Side-chain replacements in a minibinder against a Xanthomonas SnoaL-like protein

The target is a SnoaL-like domain-containing protein from Xanthomonas.

Target sequence: MIDDEIARSCALLGHDGPATAGCGPAADSPQAAADVVRRYYAAINARDYAVAWQQWGEDGRPGQSYDAFKAGFAQTRAVKVTIGALGASDGAAGSVYQPVPVTVEATLADGTRQRFRGDYVLRRVNGVDGASAAQLRWRIDSARLKEVPAQ

Starting binder sequence: MILRLYHEGKEKEVRIENGTIPEGRVKFGKENEFELYRRNGKFLLRLLYIPTTVKFDTIEELIKFLKEILKIDKVEVVEVDE

Predicted complex (target, then binder):
């Protein structure tokens, strides 16, 4: 089940083969946190909202139903994310938090272009014995993006 | 335009102005945070933790989305015409 979703995520990022473990950078690295954000936007572009939803972690999304989540993308034709420089992570209460700065360019169904800037904050559990591979992976904890002038 | 939104016993007013940068932000707790604005004769809603936009041709369509999808309890138009 989780291995199937990992394979779909890897394919969305252009990684080859049906890997059962670790495609891309090391799972606890800042680069793996950035890859969660890339998977998120790749899944949105592929209309795979289940994969996009699951990037927010097993506690689910902040207080919004899956239907509301999907409805927010109803008029989104395409999105492009550009990851900025990764800074330091921060540890707290058994978790590690990694800010991932982004610029997002969106094209709506009517051709309108929009641009957003801000940060995602990714979270993983800090080195817990007995945790599954999924529990040790980065997940989106929060996002704070603002629309900025296009071009 | 000014909308008044009621949700879970709380009330917020938001000014929706026609412009290039949204200024009509609404937050009901951590999970119900969105921006409302007008651009090129349309009403726009953006969910801040999901950076995406939904456009509506009329205020009635926007209000329907707020009530039916986002489960906002009540929406009033307090001021129109500009």
């Amino acid at each position: 089940m989780i291995d199937d979703e990992i394979a779909r995520s890897c394919a969305l990022l252009g990684h080859d083969g049906p890997a059962t473990a670790g495609c891309g950078p090391a799972a606890d690295s800042p680069q793996a946190a950035a890859d969660v954000v890339r998977r998120y936007y790749a899944a949105i572009n592929a209309r795979d909202y289940a994969v996009a939803w699951q990037q927010w972690g097993e506690d689910g999304r902040p207080g919004q139903s899956y239907d509301a989540f999907k409805a927010g993308f109803a008029q989104t034709r395409a999105v492009k994310v550009t990851i900025g420089a990764l800074g330091a992570s921060d540890g707290a209460a058994g978790s590690v938090y990694q800010p991932v700065p982004v610029t997002v360019e969106a094209t709506l169904a009517d051709g309108t272009r929009q641009r957003f800037r801000g940060d995602y904050v990714l979270r993983r559990v800090n080195g817990v014995d007995g945790a599954s591979a999924a529990q040790l992976r980065w997940r989106i904890d929060s996002a704070r993006l603002k629309e900025v002038p296009a071009q | 335009m000014i909308l008044r939104l009621y949700h879970e016993g709380k009330e917020k007013e938001v000014r929706i102005e026609n412009g290039t940068i949204p200024e009509g932000r609404v937050k009901f707790g951590k999970e119900n945070e969105f921006e409302l604005y007008r651009r090129n004769g349309k009403f726009l809603l953006r969910l801040l933790y999901i950076p995406t936009t939904v456009k509506f041709d009329t205020i009635e369509e926007l209000i329907k989305f707020l009530k039916e999808i986002l489960k906002i309890d009540k929406v009033e138009v307090v001021e129109v015409d500009e």

Every structure described here, and every gain, loss or lack of change, is estimated by computation rather than measured.

(1) The first design makes the replacement L47A in the starting binder, which is the initial template (the best design so far). L47, on strand 5, only grazes target Q64, A68 and G72. The replacement is predicted to be tolerated, without a gain, and is not kept. A47 makes no stable contact, and the leucine probably contributes little in this arrangement.

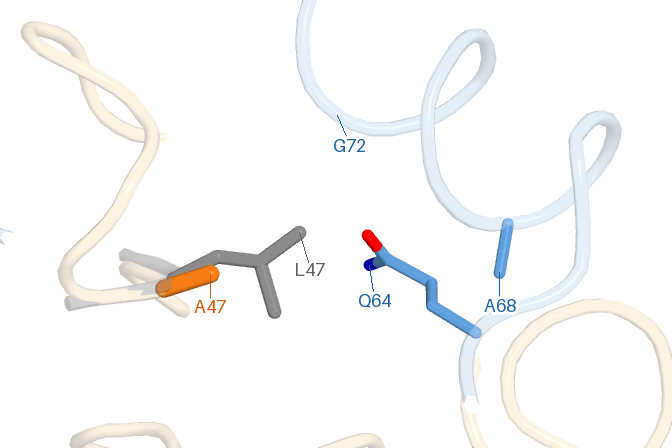
L47A beside target Q64, A68 and G72, with the old side chain in gray, the new one in orange and target residues in blue. Each close-up shows one of several predicted models, with close polar atoms joined by dashes; the text goes by what most predictions agree on, which may be fewer bonds.

(2) Y49M and I50F alter the binder loop after strand 5, where Y49 rests against target W56 and R61, and I50 against target F69 and F73. The design comes out level with the template, which stays. Both new residues keep these partners, and F50 also reaches target W56, R61 and Q64, while binder P51 loses target Y41. More hydrophobic bulk at position 50 appears to bring no net benefit in this pairing.

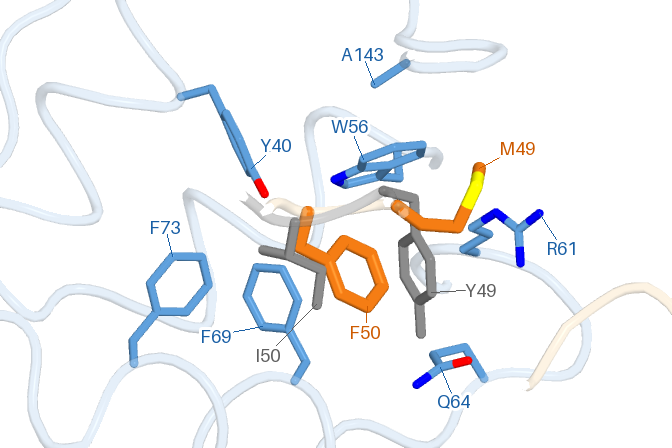
Y49M and I50F with target residues including W56, R61, Q64, F69 and F73.

(3) R39H changes a strand 4 arginine that forms a salt bridge with target E147, and P51T changes a loop proline lying against target Y41, F116 and L145. The pair is predicted to bind worse and is dropped. The binder cannot be placed reliably, so its new contacts are unknown. Loss of the charge pair, of the proline's rigidity, or of both could be responsible.

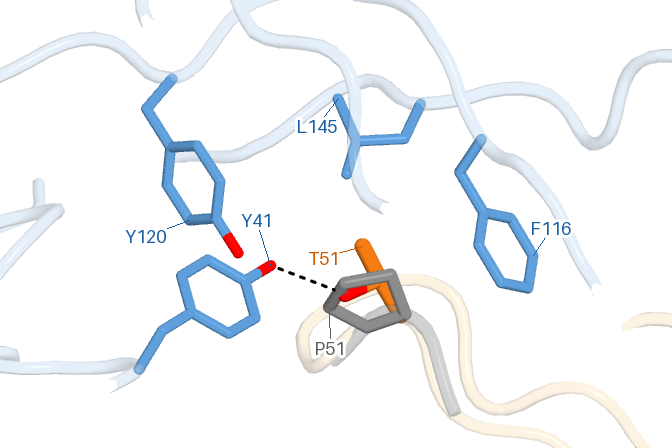
P51T with target Y41, F116, Y120 and L145.

(4) R46L replaces a strand 5 residue that touches target F116 and hydrogen-bonds to the backbone of target L145. Predicted binding is essentially unchanged, and the template keeps its arginine. L46 retains the F116 contact without the hydrogen bond, and the backbone of binder I50 gains a bond to target Y120. The arginine's bond therefore seems either dispensable or compensated.

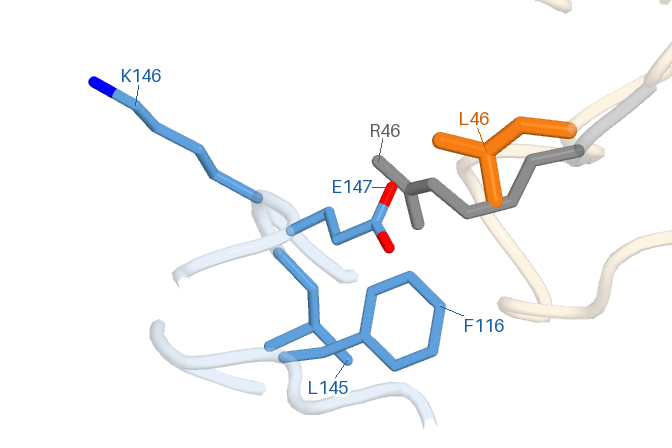
R46L with target F116, L145, K146 and E147.

(5) T52Y acts on a loop threonine that sits against target G72 and F73 and hydrogen-bonds to target T76 and the G72 backbone. This design comes out behind in the prediction and is set aside. No dependable model of the complex emerges. A plausible reading is that the ring does not fit where the small threonine approaches the target helix.

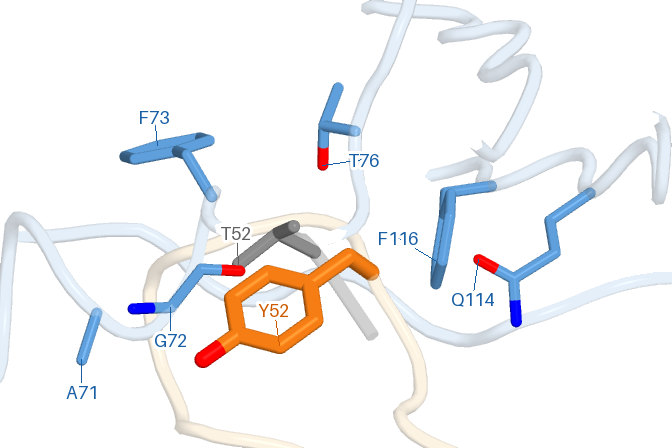
T52Y with target residues including G72, F73, T76 and Q114.

(6) P51M exchanges the proline that contacts target Y41, F116 and L145 for a flexible nonpolar residue. The predicted effect is neutral, so the template stands. M51 still meets F116 and L145, while binder R46 trades its bond to the L145 backbone for a salt bridge with target E147. The proline ring is apparently not essential when another hydrophobic side chain fills its place.

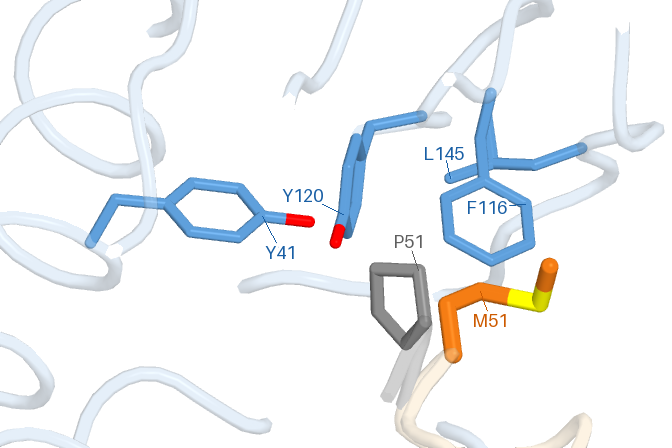
P51M with target Y41, F116, Y120 and L145.

(7) Y49N and T53S shorten two loop side chains. Y49 leans on target W56 and R61, and T53 hydrogen-bonds to target Q114. The design is predicted to bind far better and becomes the template. N49 keeps both contacts and adds a hydrogen bond to target Q64, while S53 bonds to Q114 through its backbone as well as its side chain. Binder I50 also gains contact with target G72, and binder P51 with target F73. Smaller polar residues may let the loop settle into better hydrogen-bonding geometry, but neither replacement can be credited alone.

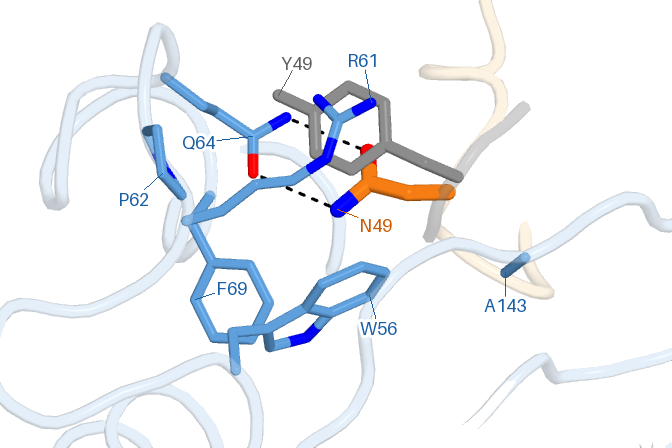
Y49N with target residues including W56, R61, Q64 and A143.

(8) K55H replaces a strand 6 lysine that forms a salt bridge with target D110, touches and hydrogen-bonds to target T112, and bonds through its backbone to target Q75. The replacement is predicted to be damaging and is not adopted. H55 engages only Q75. The likely cost is losing D110 and T112 with little in return.

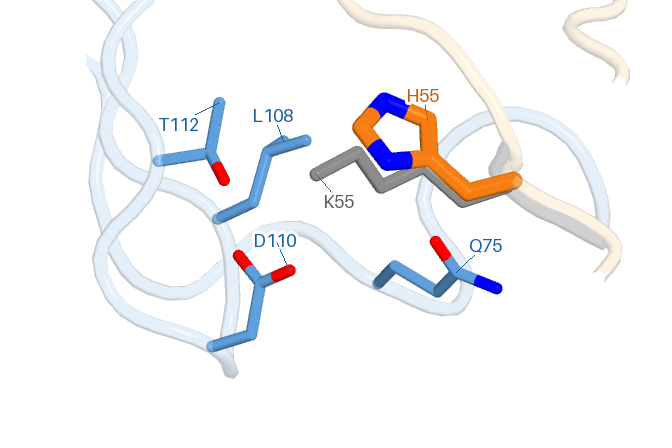
K55H with target Q75, L108, D110 and T112.

(9) I50N puts an amide in place of the loop isoleucine that contacts target F69, G72 and F73. It comes out ahead in the prediction and is carried forward. N50 hydrogen-bonds to target R61, as does the backbone of binder L48, and binder L47 now meets target Q64 and A68. Binder N49 leaves target W56, R61 and Q64 and instead bonds to the backbone of target A143 and L145. The benefit seems to come from a rearranged polar network that outweighs the lost hydrophobic contact.

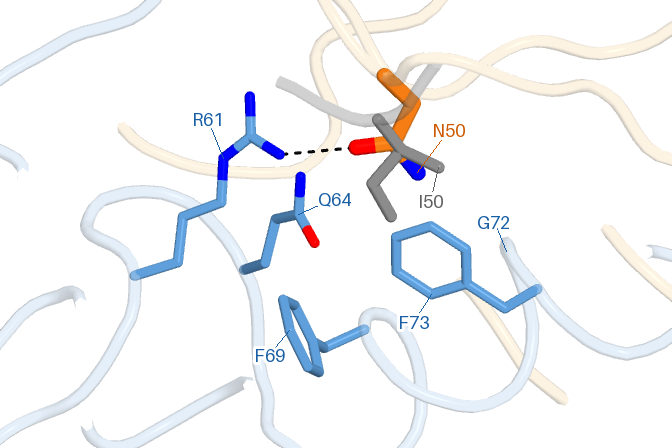
I50N with target R61, Q64, F69, G72 and F73.

(10) Y37H and P51N are made together. Y37, on strand 4, hydrogen-bonds to target Q114, and P51 now nestles among target Y41, F73, V104 and L145. Predicted binding is far worse, and the template is retained. H37 has no persistent partner, N51 keeps only L145, and binder L47 and L48 lose their recently gained contacts. A polar amide probably suits this hydrophobic patch poorly, although a contribution from Y37H cannot be excluded.

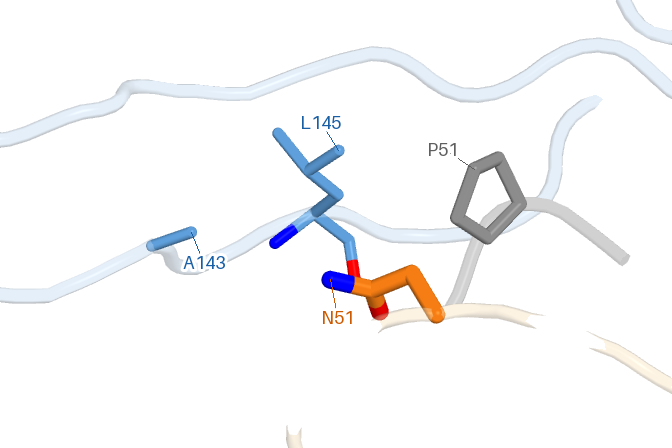
P51N with target A143 and L145, the old binder superposed on the new pose.

(11) N49F is paired with I69V. N49 bonds to the backbone of target A143 and L145 and touches target A143 and R144, while I69, in the binder helix, touches target A68. The design falls far behind in the prediction and is discarded. V69 preserves its contact, whereas F49 lies against target W56, R61 and A143 without hydrogen bonds, and binder L47 and L48 again disengage. This points to the missing amide as the likelier cause, though the replacements are not tested separately.

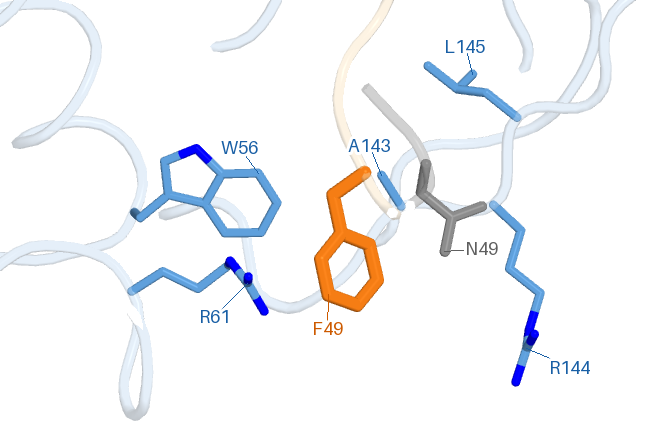
N49F with target W56, R61, A143, R144 and L145.

(12) K55H is tried again, now in the template containing N50, where the lysine still engages target Q75, D110 and T112. Here it is predicted to be tolerated, but it is not kept. H55 hydrogen-bonds to Q75 and D110 and touches target L108, and binder K42 takes over the salt bridge to D110. Keeping that aspartate paired may explain the difference from design 8.

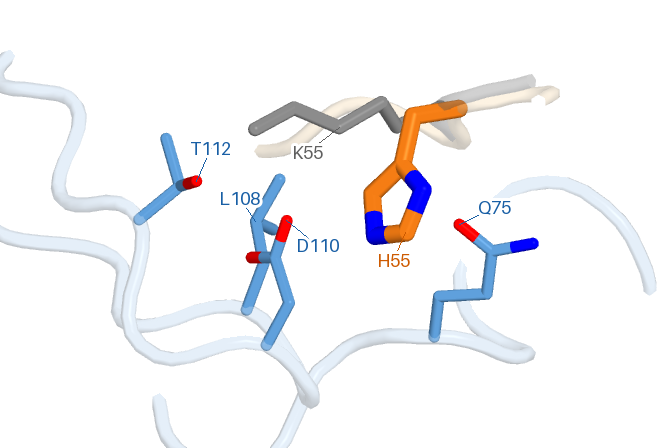
K55H in the N50 template, with target Q75, L108, D110 and T112.

(13) Y37F removes the hydroxyl of the tyrosine that bonds to target Q114, and V75I enlarges a binder strand 7 residue with no regular target contact. The prediction is about even, leaving the template as it is. F37 only skims target Q114 and E147, and I75 stays out of the interface. The tyrosine's hydrogen bond looks dispensable, which adds to the suspicion on P51N in design 10.

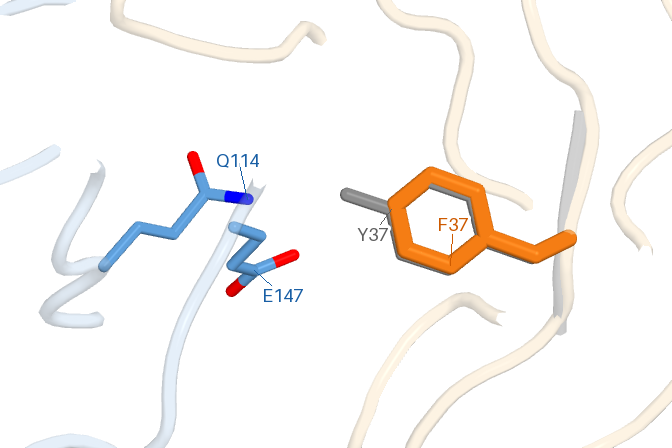
Y37F with target Q114 and E147.

(14) L48H changes a loop residue whose only interaction with the target is a hydrogen bond from its backbone to R61. The replacement is predicted to be advantageous and enters the template. H48 makes that same bond and nothing more. Elsewhere, binder I21 gains target F116 and E147, binder K55 gains target L108, and binder L47 loses target A68. The effect may be indirect, since the histidine's own contacts do not explain it.

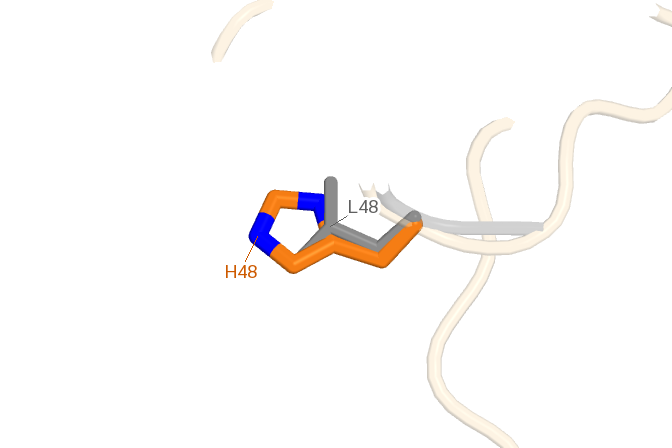
L48H, with no target residue near enough to be drawn.

(15) N49H and F65L replace, respectively, the asparagine bonded to the backbone of target A143 and L145 and a helix phenylalanine resting on target A71. This combination is predicted to bind worse and is not carried forward. H49 keeps the bond to L145 but not the one to A143, L65 no longer holds A71, and binder H48 loses its backbone bond to target R61. Either replacement could account for the decline.

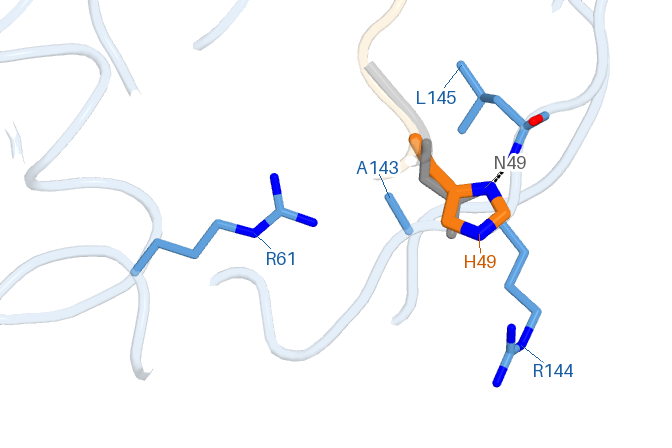
N49H with target R61, A143, R144 and L145.

(16) E31Q neutralizes a strand 4 glutamate that lies against target G63. The prediction shows no appreciable change, and E31 remains. Q31 makes the same contact, suggesting that the charge matters little here.

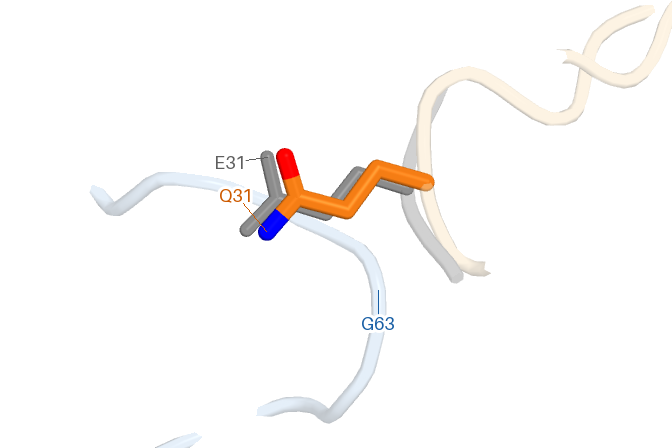
E31Q with target G63.

(17) F65I alone alters the helix residue that contacts target A71. The design comes out behind the template in the prediction and is dropped. I65 has no lasting contact, binder I21 loses target F116 and E147, and binder V54 loses target G72. As with leucine in design 15, a shorter aliphatic side chain seems unable to span the gap that the ring bridges.

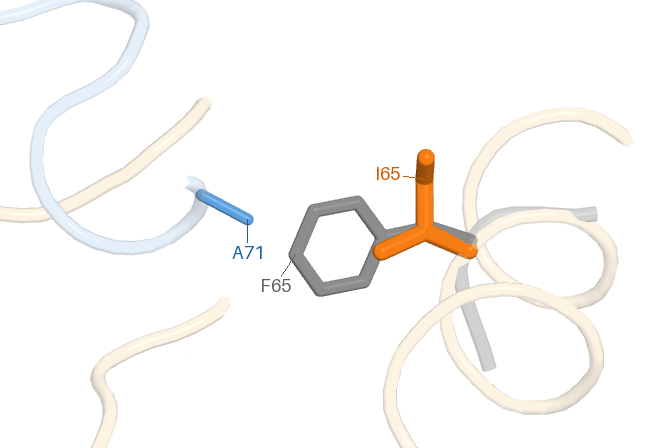
F65I with target A71.

(18) T52F replaces the threonine that touches target F73 and hydrogen-bonds to target T76. It is predicted to be severely damaging, and T52 stays. The modelled placement is too uncertain to assign contacts. Together with T52Y, the result suggests too little room for an aromatic ring, perhaps compounded by loss of the bond to T76.

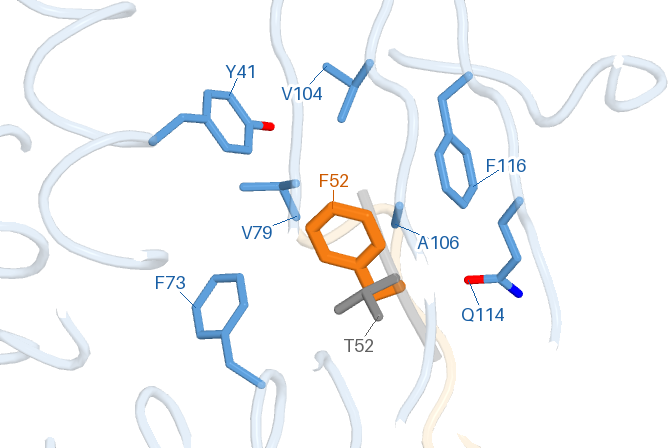
T52F with target residues including Y41, F73, V79, V104 and F116.

The best design overall is design 14, which carries L48H, Y49N, I50N and T53S. It is predicted to bind far better than the starting binder, and its interface is modelled with confidence.

Final binder sequence: MILRLYHEGKEKEVRIENGTIPEGRVKFGKENEFELYRRNGKFLLRLHNNPTSVKFDTIEELIKFLKEILKIDKVEVVEVDE

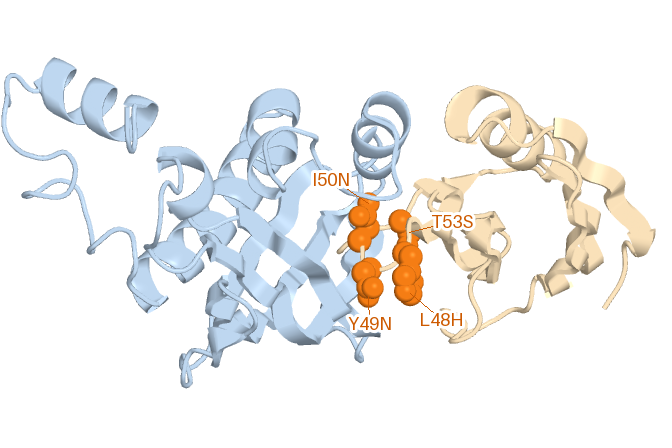
The whole final complex, with the target in pale blue, the binder in pale orange and the side chains that differ from the start as orange spheres.

Against this target, the predictions favor an interface centered on binder positions 48 to 55, with mostly polar side chains around a nonpolar position 51. Asparagine at 49 bonds to the target backbone at A143 and L145, and asparagine at 50 bonds to target R61. Histidine is preferred to leucine at 48, for unclear reasons. Proline at 51 fills the patch formed by target Y41, F73, V104 and L145, and methionine is tolerated at that position in the starting binder. Small hydroxyl residues suit 52 and 53, facing target T76 and Q114, while lysine at 55 pairs with target D110. Outside this stretch, phenylalanine at 65 is favored for reaching target A71, and binder positions 31, 46 and 47 accept the replacements tried.

The predictions disfavor aromatic rings at 52, shorter aliphatic residues at 65 and leaving target D110 without a partner. Less certainly, because the evidence comes from paired replacements, they also disfavor polar residues at 51 and rings in place of the asparagine at 49.